The target is a DUF4326 domain-containing protein, and the sequence used here may represent one domain of it. The site is a largely helical surface with adjoining loops, where aromatic and aliphatic side chains lie among polar and charged ones.

Target sequence: MSERVQLRRARGWRKPEHTIIVSRPSRWGNPYPVRVYGRNQALRLYAEHLRQHPHVCSAIREELAGRNLACWCRLDEPCHADLLLCVARGIPLDALLDKPGEDEV

Starting nanobody (VHH) sequence: EVQLVESGGGVVQPGRSLRLSCAASGFTLSDHEMHWVRQAPGKGLEWIGNINTYGKIMYNPSLKSLVTISRDDSTNTLYLQMNSLRAEDTAIYYCARFYFDERRLIPYIDSWGKGTLVTVSS

In silico complex, binder last:
Amino acid sequence: MSERVQLRRARGWRKPEHTIIVSRPSRWGNPYPVRVYGRNQALRLYAEHLRQHPHVCSAIREELAGRNLACWCRLDEPCHADLLLCVARGIPLDALLDKPGEDEV
Amino acid sequence: EVQLVESGGGVVQPGRSLRLSCAASGFTLSDHEMHWVRQAPGKGLEWIGNINTYGKIMYNPSLKSLVTISRDDSTNTLYLQMNSLRAEDTAIYYCARFYFDERRLIPYIDSWGKGTLVTVSS
């Protein structure tokens, strides 16, 4: 089962096998930096990028399916790696992003 | 040479409207995803909205009722219409271009304008 992995700088820490780094500057990085857009908007923008570029989604399925995806984000926070896992599994992005009530007031 | 020049800033009273322009040269606006971003004094950057190469516009939900993005292809100019301005809208407003290389598969910001200052005060 593919899952998110948090990258760490701790001495002795090693990236697990079958794990691909998806943080920038990897080609799998989120181009919408959180410091500019905020986390929620960066994810919305990246999701729209993926919707508009089906060949990027095909590359994700070809290269990332079955792999763990490593990023610096905390595992308890939303991350672009969640979108990548969704695409690699063949789950429509609308199912992930259109959950009503999660961040509404 | 790629250039983005924002204009239309100035001092306005609260409740008024203002239209900002971003004149592009060296490239065709409609071939690129374009963004508006602002920075209030002493604050970080805040995304306002974008228009992608399909013409789809997305807005920051907190600003959605106050702003409208449009593009005039004949003058190669991006616009930001702002309504019902408030003191908290005082900021430097920037336009930004994203470049998408099919080999990289991910867009990135490759050009920013110099910004135009909007001051909302009585």

All complex structures are predicted, and all effects on binding are computed from them rather than measured. Numbering is sequential along each chain and follows no antibody scheme. Each variant is compared with its parent, the best design up to that point. The starting design meets the target through all three CDRs and part of the framework.

Y54S shortens a CDR2 tyrosine that rests against target Q52. In the prediction, the substitution seems to diminish affinity sharply. The variant cannot be placed reliably on the target, so the serine's contacts are unknown. Serine is probably too short to replace the broad surface that the ring offers the glutamine, and Y54 is kept.

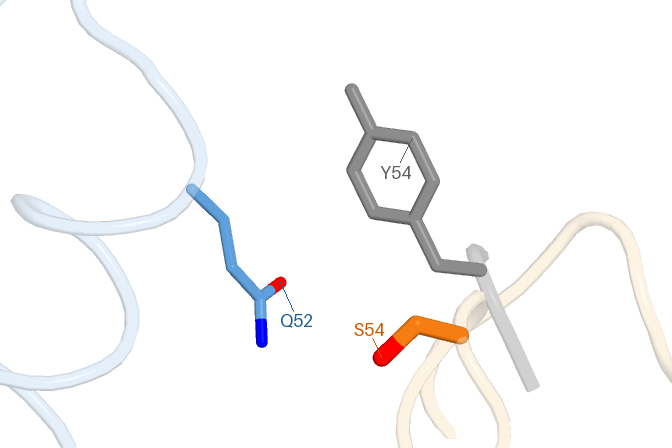
Y54S beside target Q52, with the old side chain in gray, the new one in orange and the target residue in blue. Each close-up shows one of several predicted models, with close polar atoms joined by dashes; the description keeps to bonds found in a majority of the models.

M58K/E102Y changes a CDR2 methionine lying against target R44, L45 and E48, and a CDR3 glutamate hydrogen-bonded to target H55. With both substitutions, the complex is expected to form far less readily. No dependable binding mode emerges, and the parent stands. A lysine may be unwelcome beside the target's arginine and leucine, but its effect cannot be separated from that of losing the glutamate.

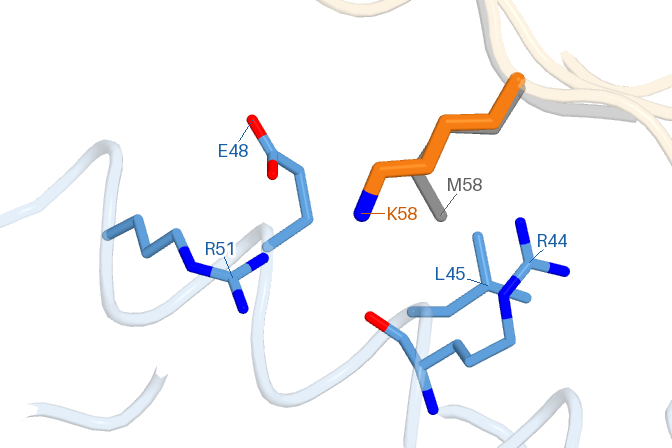
M58K overlaid on the parent's pose, with target R44, L45, E48 and R51.

P107S replaces a CDR3 proline in contact with target P31 and H49. The modelled variant looks like a better binder than the parent and is carried forward. Serine retains only the P31 contact, while binder framework residue V37 now meets target V36. Removing the rigid ring may let CDR3 relax and the nanobody settle more closely.

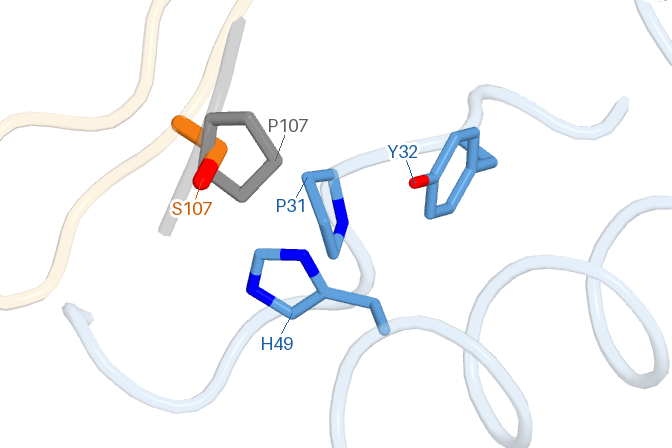
P107S with target P31, Y32 and H49.

E33K reverses the charge of a CDR1 glutamate that lies against target Y32 and hydrogen-bonds to it. This variant is predicted to bind much more weakly than the parent and is discarded. Its position on the target is uncertain. A carboxylate can accept a hydrogen bond from a tyrosine hydroxyl whereas the lysine ammonium group cannot, which plausibly accounts for the loss.

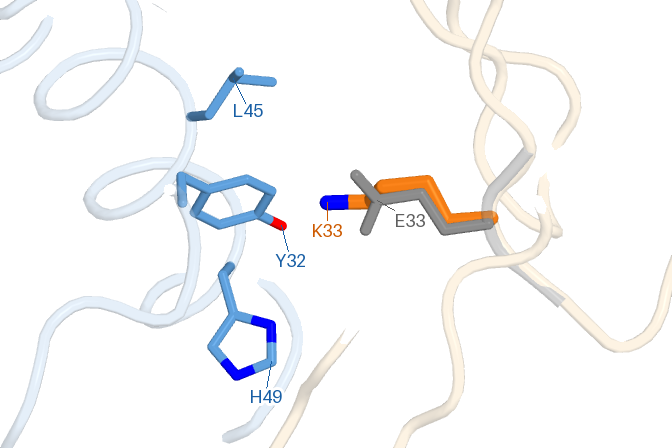
E33K superimposed on the parent's pose, with target Y32, L45 and H49.

E33I exchanges the same glutamate, the partner of target Y32, for a branched hydrocarbon side chain. Computed binding strength seems lower than for the parent, so E33 stays. The nanobody adopts a different pose, in which I33 touches target D98. The shift suggests that the bond to Y32 helps set the binder's orientation.

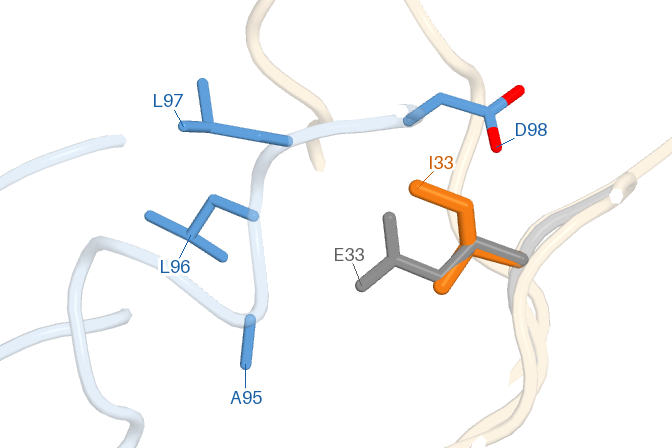
E33I with target A95, L96, L97 and D98, the parent being overlaid on the variant's pose.

L105Q puts an amide in place of a CDR3 leucine that contacts target V56. The substitution seems to reduce predicted affinity and is not retained. Glutamine still reaches V56 and adds a hydrogen bond to target R27, while binder Y54 gains one to the backbone of target Q52. These gains do not explain the result, though the cost of partly desolvating an amide may outweigh them.

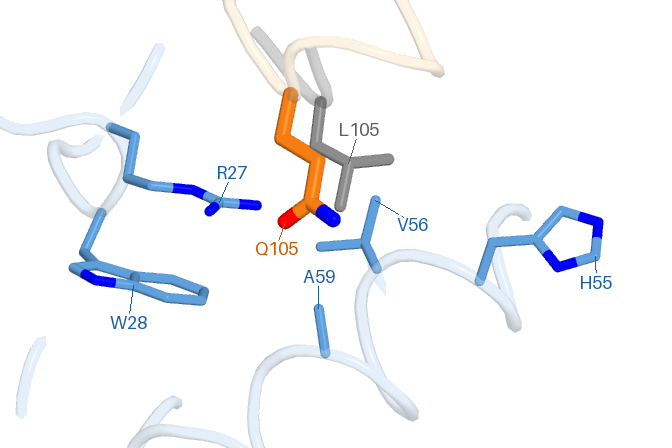
L105Q among target R27, W28, H55, V56 and A59.

F100N removes a CDR3 phenyl ring seated against target H49, H53 and V56. If the binder takes this substitution, its complex is predicted to form much less readily. Modelling yields no trustworthy arrangement of the two chains, and F100 remains. A small polar amide is probably a poor match for a patch made of two histidine rings and a valine.

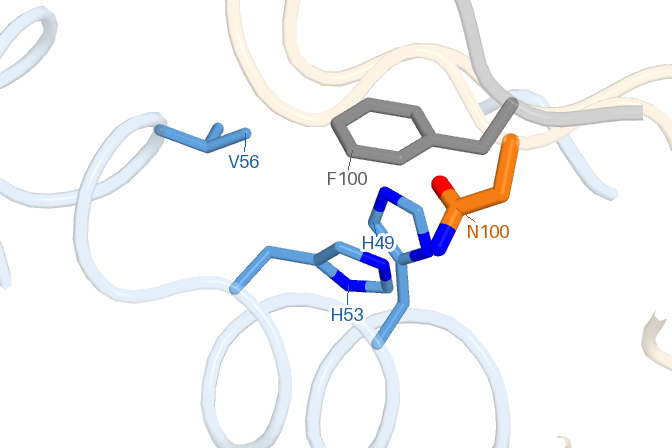
F100N placed on the parent's pose, with target H49, H53 and V56.

E33Y introduces an aromatic ring where the CDR1 glutamate bonds to target Y32. The variant looks like a far worse binder than the parent in the prediction and is dropped. It has no well-defined pose. Together with the lysine and isoleucine variants, this suggests that the position needs a compact, strong hydrogen-bond acceptor, a role that a bulky neutral phenol fills poorly.

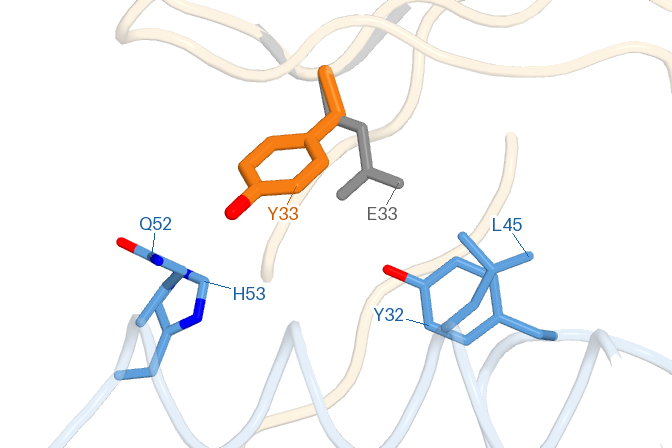
E33Y overlaid on the parent's pose, with target Y32, L45, Q52 and H53.

N50S trims a CDR2 asparagine that only grazes target L45. This variant is computed to bind more strongly than the parent, and N50S joins P107S in the design. The serine is likewise in marginal contact with the leucine, but binder S107 gains a hydrogen bond to target H49. The benefit is probably indirect, perhaps because a smaller residue leaves its neighbours room to adjust.

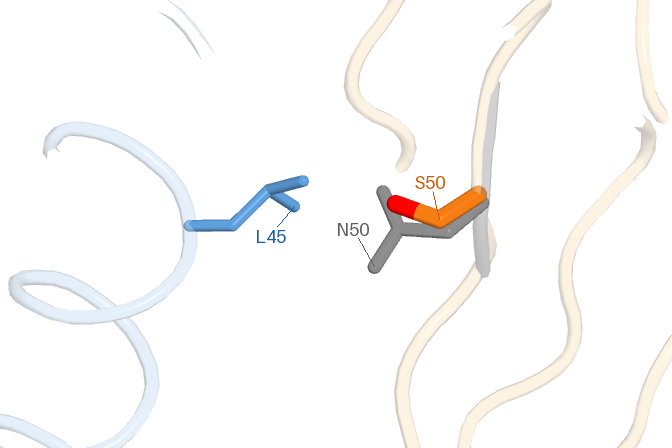
N50S near target L45.

L105I moves the branch point of the CDR3 leucine, which in the current parent lies against target R27. Predicted binding strength seems lower than for the parent, and leucine is kept. Isoleucine contacts target V56 instead. Binder I106 parts from target R27, binder I109 parts from target Y37, and the bond between binder S107 and target H49 disappears. Branching next to the backbone may disturb this stretch of the loop.

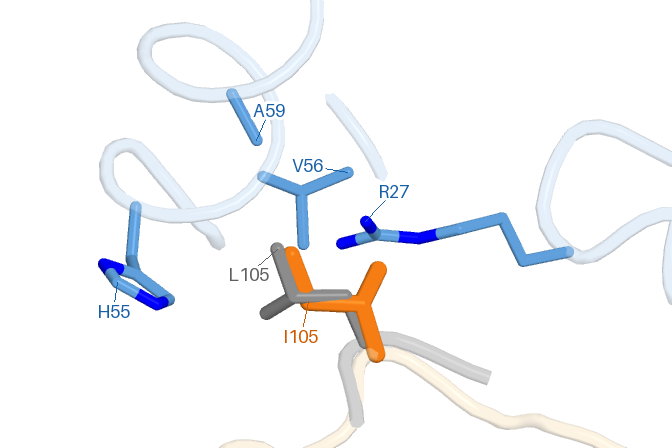
L105I with target R27, H55, V56 and A59.

F98W/S107A alters two CDR3 residues: a phenylalanine against target P31, Y32 and H49, and the serine that touches P31 and bonds to H49. The pair seems to enhance modelled affinity, and the variant becomes the parent. Tryptophan keeps the phenylalanine's contacts and adds a hydrogen bond to the backbone of target P31. Alanine only brushes P31, and binder F100 loses a contact with target H55. The indole NH is a plausible source of the gain, but neither substitution is tested alone.

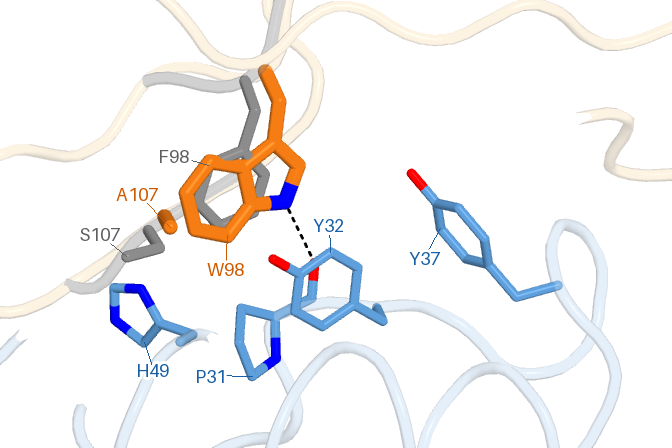
F98W/S107A with target P31, Y32, Y37 and H49.

F100L/R104K replaces the CDR3 ring that covers target H49, H53 and V56, along with a nearby arginine that scarcely reaches target R27. The resulting complex is expected to form far less readily, and neither substitution is adopted. Leucine meets both histidines but misses V56, lysine stays as peripheral as arginine, and binder W98 loses its bond to target P31. The more central F100L is the likelier cause, although the pairing leaves this unproven.

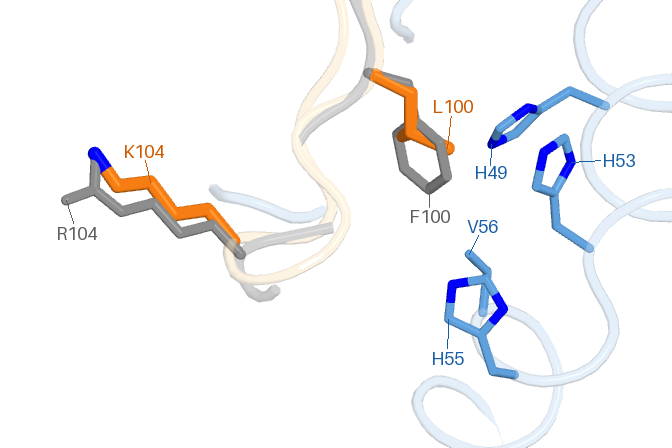
F100L/R104K with target H49, H53, H55 and V56.

H35A/L105W truncates a CDR1 histidine that contacts target Y32, Y37 and L45 and hydrogen-bonds to Y37, and enlarges the CDR3 leucine now beside target V56. As modelled, the variant looks like a much worse binder than the parent, which is retained. No reliable pose is found. A cavity left by the histidine, crowding by the tryptophan, or both could be responsible.

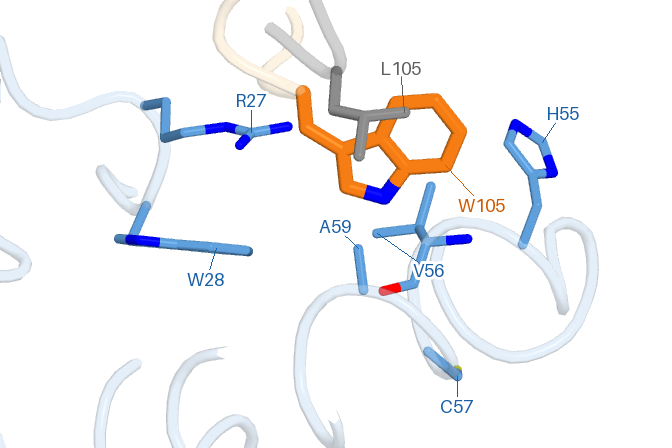
L105W superimposed on the parent's pose, with target R27, W28, H55, V56, C57 and A59.

Y54R replaces the CDR2 tyrosine, which at this stage both rests on target Q52 and bonds to its backbone. This variant is predicted to bind more weakly than the parent and is set aside. Arginine makes only glancing contact with Q52. Binder A107 gains contact with target P31, but binder W98 loses its bond there. As with serine, the likely deficit is the absence of a rigid ring to lie against the glutamine.

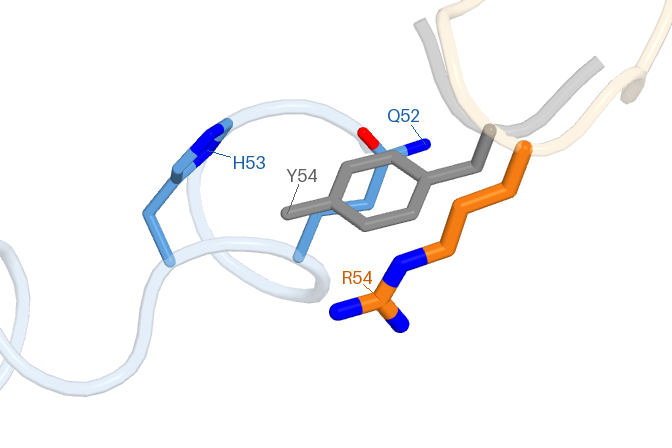
Y54R beside target Q52 and H53.

W98Y swaps the CDR3 indole, which contacts target P31, Y32 and H49 and bonds to the P31 backbone, for a phenol. Computed binding strength seems lower than for the parent, so W98 stays. Tyrosine touches the same residues but bonds to H49 instead. Binder N52 and A107 gain contacts with target Q52 and P31, respectively, and binder K64 forms a salt bridge with target D103, while binder I106 leaves target R27. The larger ring and its backbone bond appear to be worth more than these scattered additions.

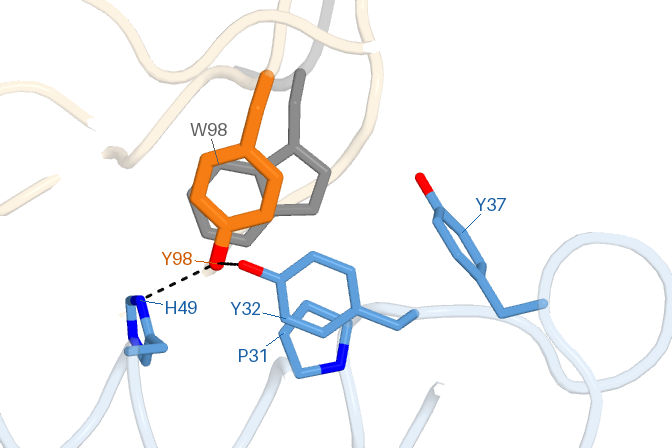
W98Y with target P31, Y32, Y37 and H49.

A107I adds bulk to the CDR3 alanine that lightly touches target P31. The substitution seems to diminish predicted affinity greatly and is rejected. Isoleucine lies against target P31 and H49, and binder F100 regains target H55. However, binder W98 loses its bond to P31, and binder E33 and I106 no longer pack against target Y32 and R27, respectively. A large residue here probably wedges its neighbours out of place, consistent with the earlier preference for serine over proline.

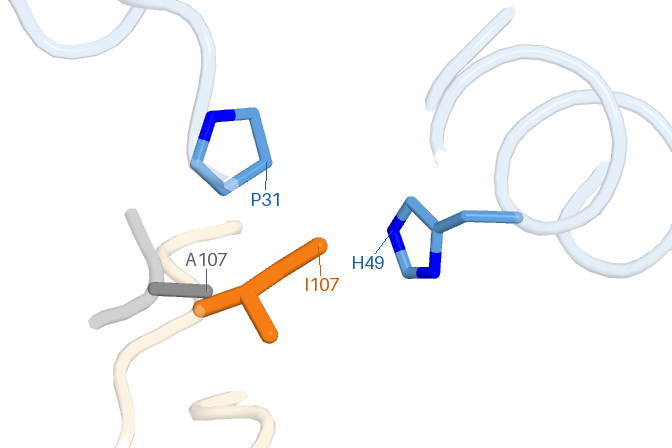
A107I beside target P31 and H49.

K56N neutralizes a CDR2 lysine that lies along target E48 and forms a salt bridge with it. With this substitution, the complex is expected to form less readily, and lysine is retained. Asparagine hydrogen-bonds to E48 but supplies neither the charge pairing nor the packing of the longer chain, which probably explains the difference.

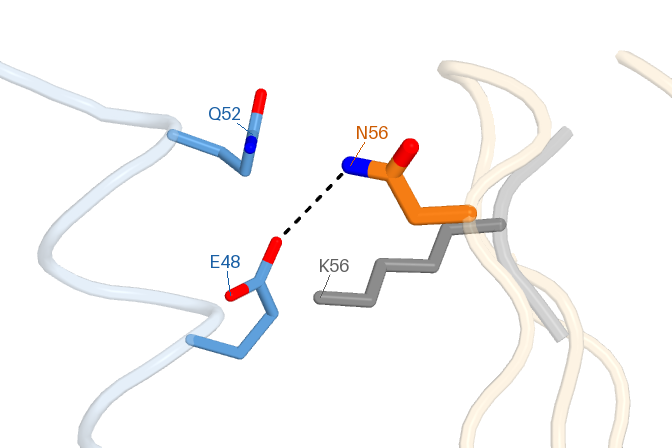
K56N with target E48 and Q52.

F100S puts a small hydroxyl side chain in place of the CDR3 ring against target H49, H53 and V56. In the model, the variant looks like a far worse binder than the parent and is not kept. Serine hardly reaches the two histidines. Binder E102 picks up contacts with target H53 and V56, while binder I106 loses target R27. Binder W98 gains target Y37 but gives up H49 and its bond to P31. Taken with the asparagine and leucine variants, this suggests that the phenyl ring both fills the patch and holds the rest of CDR3 in register.

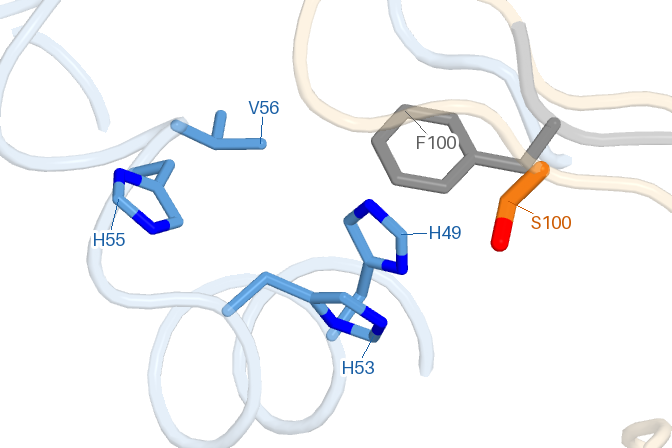
F100S with target H49, H53, H55 and V56.

The best design overall is N50S/F98W/P107A, with position 107 reached by way of serine. It is predicted to bind far better than the starting nanobody, and its interface is modelled with confidence.

Final sequence: EVQLVESGGGVVQPGRSLRLSCAASGFTLSDHEMHWVRQAPGKGLEWIGSINTYGKIMYNPSLKSLVTISRDDSTNTLYLQMNSLRAEDTAIYYCARWYFDERRLIAYIDSWGKGTLVTVSS

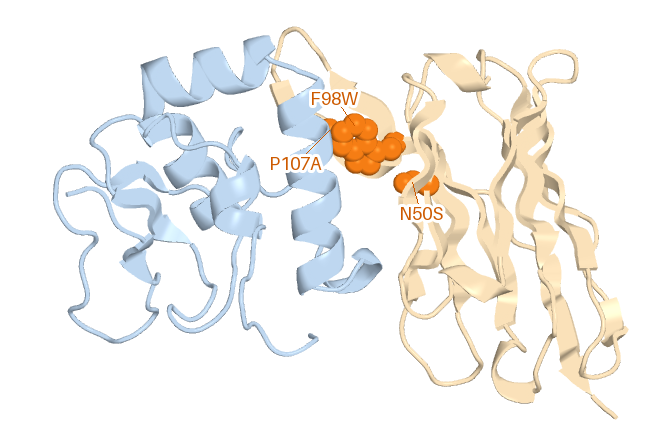
The whole final complex, with the target in pale blue, the binder in pale orange and the side chains of N50S/F98W/P107A as orange spheres.

Against this target, the predictions favor a pair of large aromatic residues in CDR3. Binder W98 covers target P31, Y32 and H49 and bonds to the P31 backbone, while binder F100 covers target H49, H53 and V56. They also favor small residues at two supporting binder positions, alanine or serine at 107 and serine at 50. At binder position 105, near target R27 and V56, leucine is preferred to either a polar or a β-branched replacement.

Around this core, the favored binder has a carboxylate at 33 for target Y32, a tyrosine at 54 for target Q52, and a long, positively charged side chain at 56 for target E48. It also retains H35 against target Y32, Y37 and L45, M58 against target R44, L45 and E48, and E102 bonded to target H55, although these residues are changed only in double variants. Binder framework residues V37, L45, W47 and P61 extend the modelled interface over target V36, Y37, Q41 and L45, and their importance is untested.

The predictions disfavor shrinking the rings at binder positions 98 and 100, replacing the tyrosine at 54, removing the charges at 33 and 56, and adding bulk at 107. Extra contacts elsewhere do not make up for disturbing the aromatic core in any of these models.